Biochemist: Which surface does this 64-residue minibinder cover? Its target is a CoA-binding protein from a Spirochaetota bacterium.

Target: MENLIRDYLIGKTFAVVGASRNPSKFGYQVFRNLLMRGKTVYPINPNIDEIDGIKVYKSIIEIPEVPFGAHFIVPPTVTEKVLEDVIKKGINYVWMQPGSESKRAIELCKNNGINVIYNRCILQIPV

Starting binder: SREEKLEKTKKELSKKTKKEIHKIARKEGAGLDDEEDNEIDEYLKEYSKEELVEYYAKMIVGMQ

Folding the sequences together gives this model.
């Protein structure tokens, strides 16, 4: 797991599924954390248009490139549904924040050759 | 331990209503963007209490 986390954090481009514009929400904190690490971030949230001047996409498919990784902070049933788009898009790294994972979501990643991190919080890793 | 905290949190949340669980989770920073009260009622209908307990307990304990 630690080698996989290191490899993930070397990547430069990330979708954040469940990004939020509200600074008190974990979805905002994860979004900001990746920005503070110097990453290009594509926030995914169907209910908002922008966060801090950054365009929000309705789906991973709409991103104009293939991100290195996809970071999840949503309920597990949403994770499972959006993983179909991750597979179609060709994203090879996935991080599921605590509570966003399910056994089915993890198995879906593994069965499709996607490197998956779960049961770890990116906010607890020094920038 | 974190596992002990998780099970304690699940047990405590299981004693509450969906609305109470949601309010606690929002105070801790969980959930999506803020919703109006009627939108909250619609959101809560999409999930069972067991699903909300599992999700919010893991987020609250895992983000600490």
């Amino acid at each position: 797991m630690e080698n996989l986390i290191r490899d993930y954090l070397i990547g430069k481009t990330f979708a954040v599924v469940g990004a939020s514009r509200n600074p008190s929400k974990f979805g905002y904190q994860v979004f900001r954390n990746l920005l503070m690490r110097g990453k290009t971030v594509y926030p995914i949230n169907p209910n908002i248009d922008e966060i801090d001047g950054i365009k929000v996409y309705k789906s991973i498919i709409e991103i104009p490139e293939v991100p290195f990784g996809a970071h999840f902070i949503v309920p597990p049933t949403v994770t499972e549904k959006v993983l179909e788009d991750v597979i179609k898009k060709g994203i090879n790294y996935v991080w599921m924040q605590p509570g966003s994972e399910s056994k089915r979501a993890i198995e879906l990643c593994k069965n499709n050759g996607i490197n998956v991190i779960y049961n770890r919080c990116i906010l607890q890793i020094p920038v | 331990s974190r596992e002990e905290k998780l099970e304690k949190t699940k047990k405590e949340l299981s004693k509450k209503t969906k609305k109470e669980i949601h309010k606690i989770a929002r105070k801790e920073g969980a959930g999506l963007d803020d919703e109006e009260d009627n939108e909250i009622d619609e959101y809560l209908k999409e999930y069972s209490k067991e699903e909300l307990v599992e999700y919010y307990a893991k987020m609250i304990v895992g983000m600490q």

Structural biologist: Mostly loops: the target's polar stretch from S20 to K25, the neighbouring F26, and patches around P75, G99 and Q124. All structures and effects on binding here are computed, not measured.

Biochemist: With the starting design as the reference, does G29F+D34N make a weaker binder? Binder G29 makes a backbone-to-backbone hydrogen bond with target F26, while D34 has no steady contact.

Structural biologist: Yes, it is predicted to be weaker. The variant cannot be placed reliably. Phenylalanine may crowd the close backbone approach that glycine allows, though neither change is tested alone.

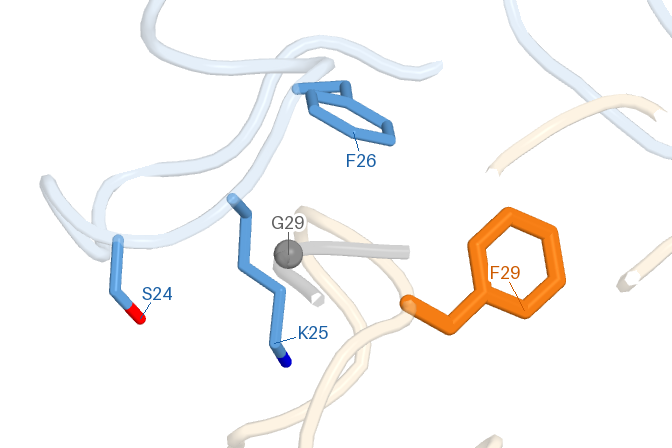
G29F, overlaid on the earlier pose near target S24, K25 and F26, with the old side chain gray, the new orange and the target blue. Each close-up shows one of several predicted models, with close polar atoms joined by dashes; the text goes by what most predictions agree on, which may be fewer bonds.

Biochemist: Would one expect E28P+A30F+Y55F+K58N to bind less well? Binder E28 and A30 graze target F26, Y55 rests against P75, P76 and G99, and K58 forms a salt bridge with E101.

Structural biologist: Yes, it is expected to bind more weakly, and no clear arrangement emerges. Proline could disrupt the second helix, and asparagine cannot keep the salt bridge, but the causes are entangled.

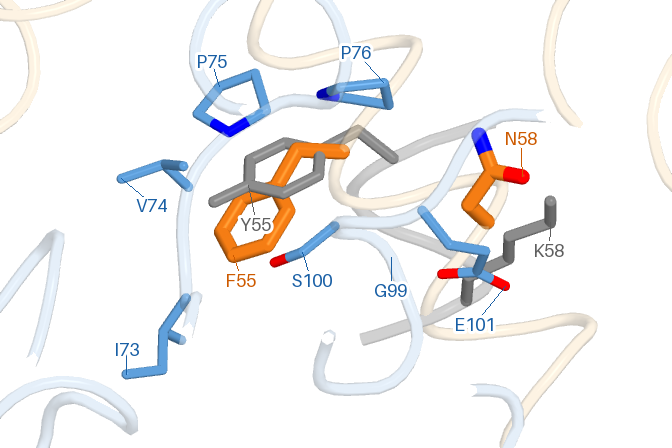
Y55F and K58N near target P75, P76, G99 and E101.

Biochemist: Does E28K alone, at that glancing contact with target F26, enhance affinity?

Structural biologist: Yes, predicted affinity is enhanced, and this becomes the reference. Lysine still only grazes F26, and binder D33 eases off target S20, so contacts don't explain it. Positive charge might better suit the binder's own acidic surroundings.

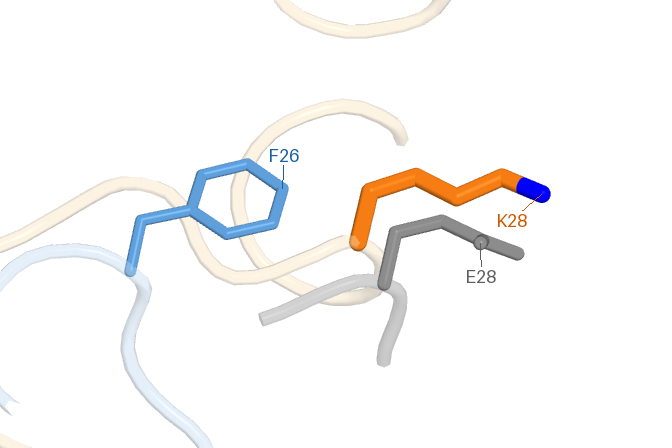
E28K beside target F26.

Biochemist: Does D33G bind more tightly? Binder D33 now just brushes target S20, R21, N22 and K25.

Structural biologist: No, less tightly in the model. Glycine brushes only K25, and binder A30 trades its backbone hydrogen bond to K25 for contact with target F26. A more flexible loop may be the cost.

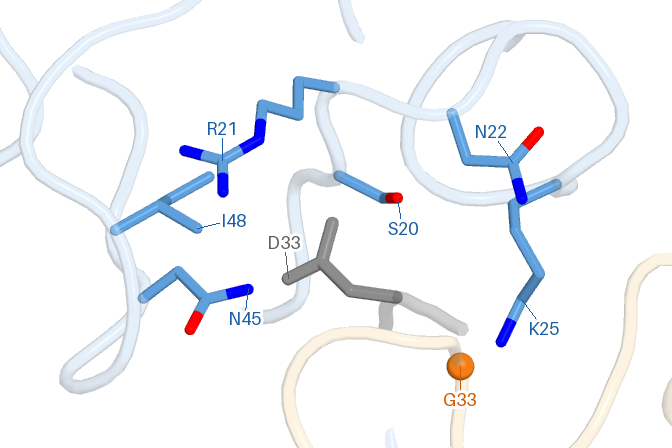
D33G near target S20, R21, N22 and K25.

Biochemist: Does Y47R+Y55A reduce affinity? Binder Y47 lies against target T77, hydrogen bonding to its side chain and backbone, and Y55 sits on target P76.

Structural biologist: Yes, it greatly reduces predicted affinity, leaving no dependable placement. Removing both rings probably strips away much of the packing on this patch.

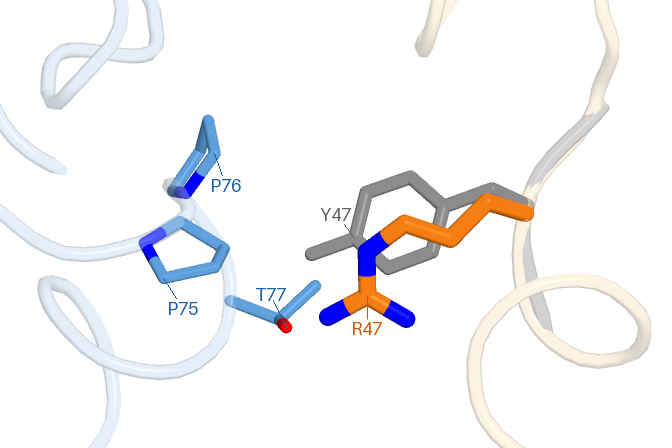
Y47R, overlaid on the earlier pose, near target P75, P76 and T77.

Biochemist: What's the verdict on E35V? Binder E35 forms a salt bridge with target R21.

Structural biologist: Unfavourable, with weaker predicted binding. Valine finds no steady partner. Binder D33 settles back against target S20, but that apparently cannot repay the lost charge pair.

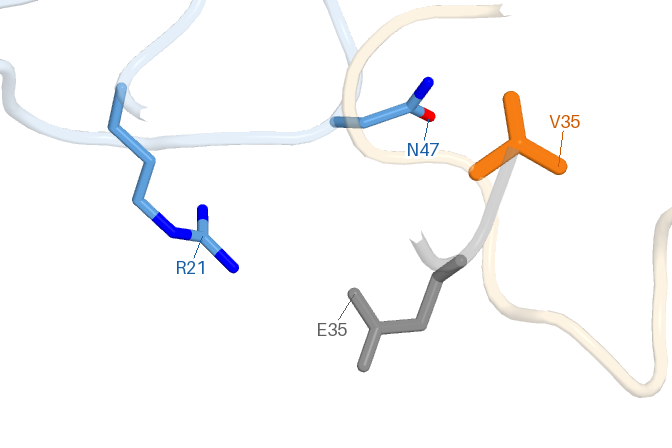
E35V near target R21 and N47.

Biochemist: Might G29I+Y47E make a weaker binder? It changes the residues that hydrogen bond to target F26 and T77.

Structural biologist: Yes, weaker as modelled, and the binder shifts. I29 leans on F26 without the backbone bond, and E47 hardly reaches T77. Binder E36 gains hydrogen bonds to target S20 and R21, while G62 loses its bond to target Q124. The new contacts seem a poor exchange.

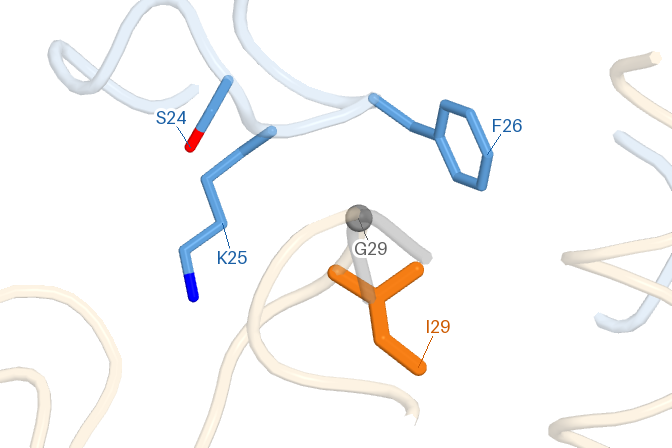
G29I near target S24, K25 and F26.

Biochemist: Is M63G+Q64N expected to bind less well? Binder M63 nestles among target F26, Q97, P98 and C121, and Q64 makes a backbone hydrogen bond to target Q124.

Structural biologist: Yes, predicted binding is far weaker, with no trustworthy bound structure. Glycine would leave that pocket empty, a plausible cause, though Q64N may contribute.

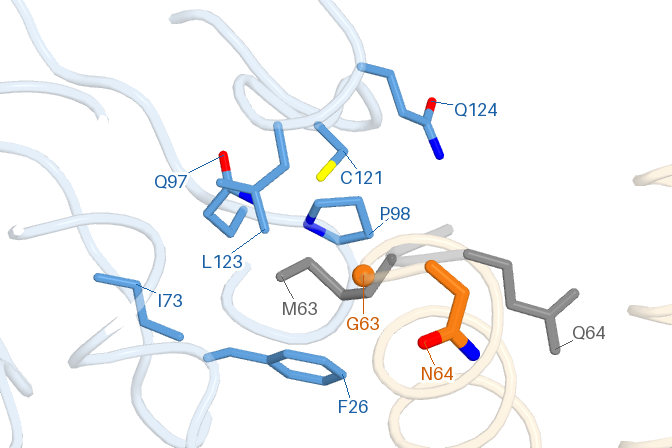
M63G and Q64N near target F26, Q97, P98, C121 and Q124.

Biochemist: Does D33E+Y47Q show enhanced affinity? Binder D33 skims the target's S20 loop, and Y47 grips target T77.

Structural biologist: No, computed affinity is diminished. E33 skims only target K25. Q47 keeps a hydrogen bond to T77 but loses the packing and the bond to its backbone, suggesting that a polar tip cannot replace the whole tyrosine.

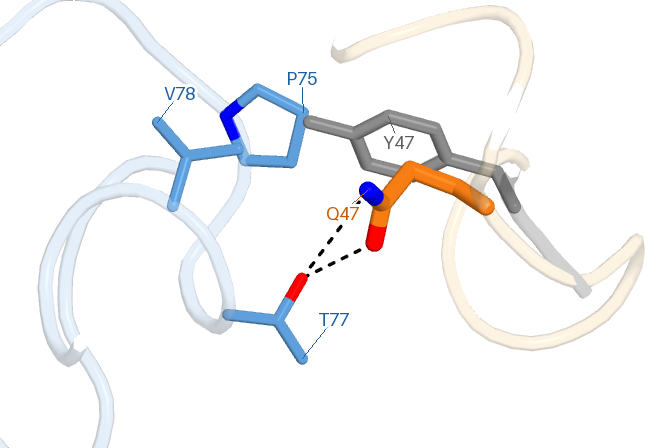
Y47Q near target P75, T77 and V78, with the old binder overlaid on the new pose.

Biochemist: Does R26K+D33T bind more tightly? Both binder residues lightly touch target K25.

Structural biologist: No, less tightly by prediction. K26 has no steady contact, while T33 makes a backbone hydrogen bond to K25 and binder D34 gains a salt bridge there. Binder A30 loses its bond to K25 and Y43 leaves target P75, which may outweigh those gains.

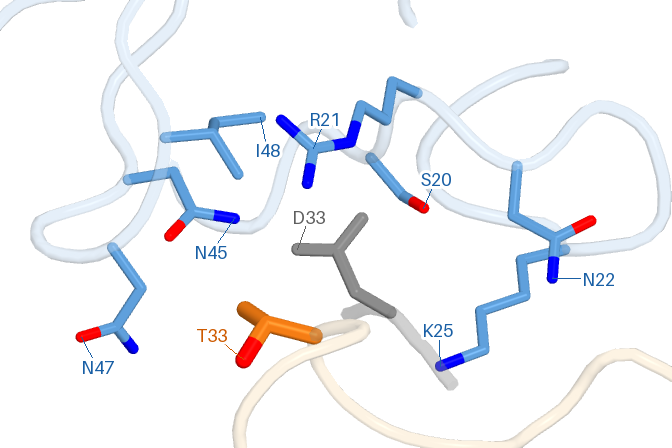
D33T near target S20, R21, N22 and K25.

Biochemist: Does K16Y+Y55F reduce affinity? Binder K16 has no lasting target contact, and Y55 sits on target P76.

Structural biologist: No, it raises predicted affinity, and both changes enter the reference. Y16 stays unengaged, while F55 covers target P75, P76 and G99. Binder M59 also reaches G99, and E46 hydrogen bonds to target T77. Losing the hydroxyl may seat the ring better on this nonpolar patch, though K16Y could matter too.

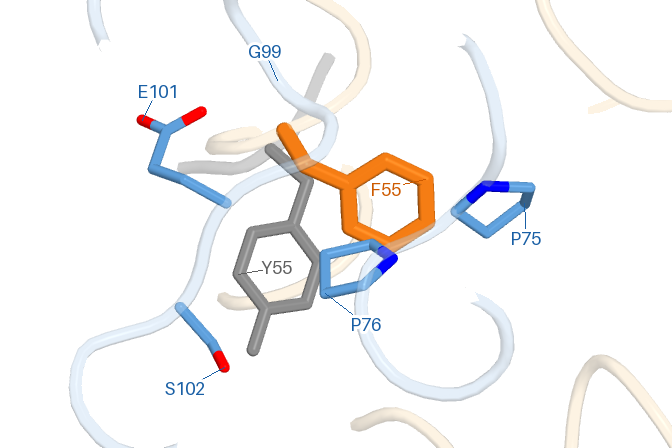
Y55F near target P75, P76 and G99.

Biochemist: What's the verdict on Y47Q+F55M? These binder rings together cover target P75, P76, T77 and G99.

Structural biologist: Unfavourable, with weaker modelled binding. Methionine keeps the partners F55 had, but Q47 scarcely meets T77, and binder E46 loses its bond there. That points toward position 47 without clearing methionine.

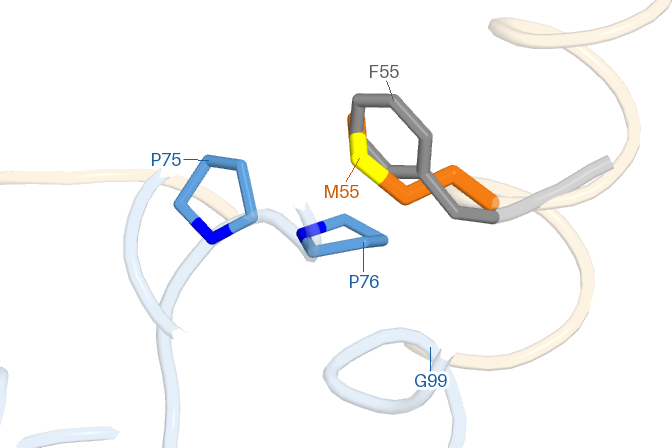
F55M near target P75, P76 and G99.

Biochemist: I wonder whether H22N+M63H makes a weaker binder. Binder H22 has no steady partner, and M63 now lies against target F26 and L123.

Structural biologist: It is predicted to be stronger, in fact, and becomes the reference. Binder N22 stays unengaged. H63 fits against target F26, P98 and C121 and hydrogen bonds to Q97, although binder L32 leaves target V74 and P75. A ring with polar nitrogens plausibly suits this partly polar pocket, but the change isn't isolated.

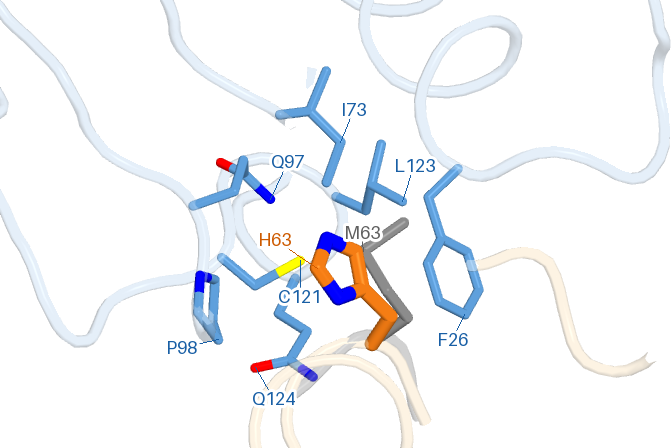
M63H near target F26, Q97, P98 and C121.

Biochemist: Would one expect D33G+N38S to bind less well? Binder D33 now touches and hydrogen bonds to target S20, while N38 has no stable contact.

Structural biologist: Yes, it is expected to bind much more weakly. G33 makes a backbone hydrogen bond to target K25 as binder R26 loses its own, and binder D34 takes over at S20. These swaps don't readily explain so large a drop.

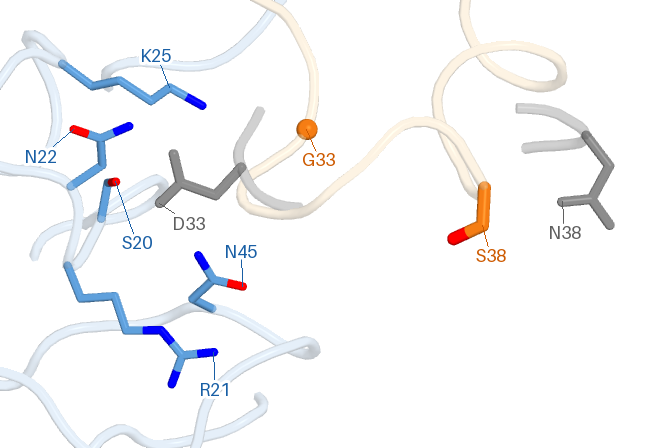
D33G and N38S with target S20, R21, N22 and K25.

Biochemist: Does R2Y+D33G+E35I+E46D enhance affinity? Binder R2 and D33 hydrogen bond to target Q124 and S20, respectively. Binder E35 now lacks a partner, and E46 pairs with target K81.

Structural biologist: Yes, predicted affinity is enhanced, and all four enter the reference. Y2 and D46 make no steady contact, and G33 and I35 only faint ones. However, binder L32 returns to target V74 and P75, and D34 bonds to target S20. The loop may sit better overall, with no salt bridge left to lose at position 35. Since D33G also appears in losing variants, its effect may depend on context or be outweighed here.

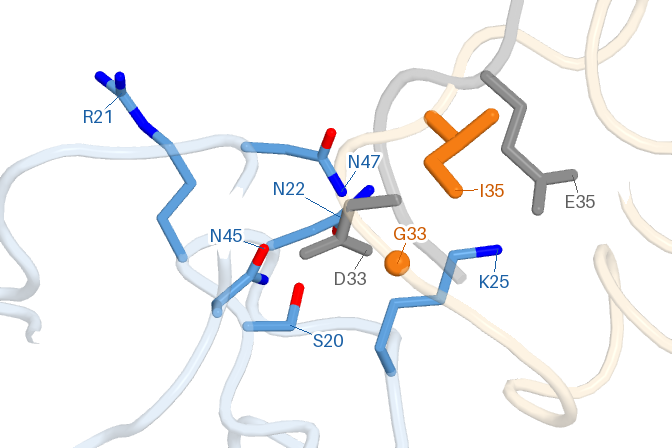
D33G and E35I near target S20, K25, N45 and N47.

Biochemist: Does A30Q+H63M bind more tightly? Binder A30 rests on target F26, and H63 fills the pocket beside it, bonding to Q97.

Structural biologist: No, far less tightly in the prediction, and its placement is uncertain. Methionine cannot keep histidine's hydrogen bond, but earlier references accommodate it, so crowding by glutamine may also matter.

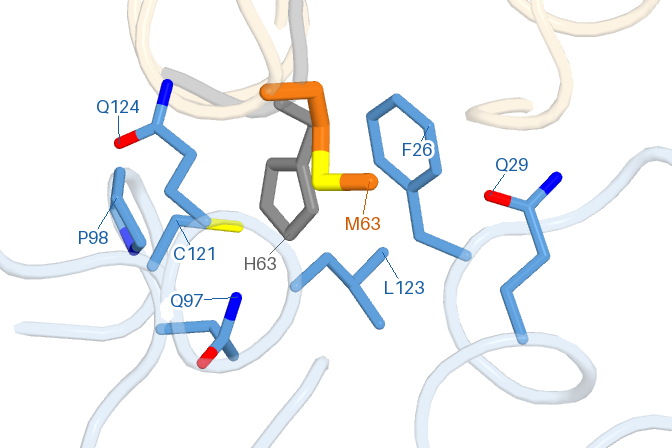
H63M near target F26, Q97, P98 and C121.

Biochemist: Does R26W+A30V+K58D+G62K reduce affinity? Binder R26 and G62 make backbone hydrogen bonds to target K25 and Q124, respectively. Binder A30 meets target F26, and K58 touches G99 and pairs with E101.

Structural biologist: Yes, predicted affinity falls sharply, with no reliable complex to inspect. Aspartate probably repels E101, and the larger side chains may obstruct close approaches.

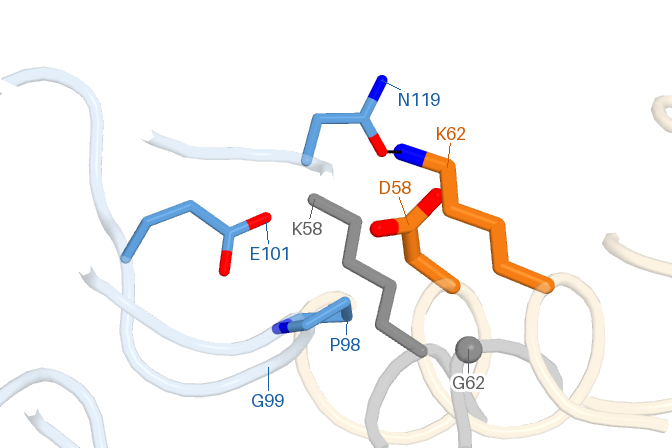
K58D and G62K near target P98, G99 and E101.

Biochemist: Which design comes out best overall?

Structural biologist: The one carrying R2Y+K16Y+H22N+E28K+D33G+E35I+E46D+Y55F+M63H. It is predicted to bind far better than the start, with a confidently modelled interface.

Final binder: SYEEKLEKTKKELSKYTKKEINKIARKKGAGLGDIEDNEIDEYLKDYSKEELVEFYAKMIVGHQ

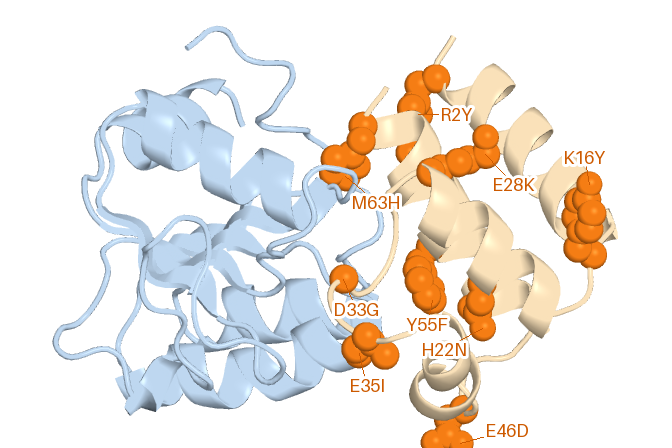
The final complex, with the target pale blue, the binder pale orange and side chains that differ from the start as orange spheres.

Biochemist: So what does this target want from a binder?

Structural biologist: The predictions favour three rings: tyrosine at binder position 47 to pack and hydrogen bond at target T77, phenylalanine at 55 over target P75, P76 and G99, and histidine at 63 between target F26 and Q97. They also favour lysine at 58 opposite target E101 and small residues at 29 and 30 beside F26. In the final model, binder L32 covers target V74 and P75, D34 bonds to target S20, R21 and N45, and the backbone at 62 and 64 holds target Q124.

Most of this evidence comes from combined changes, and the loop around binder position 33 appears sensitive to context. Within those limits, the predictions argue against removing the rings, making position 58 acidic, or adding bulk at 29, 30 and 62.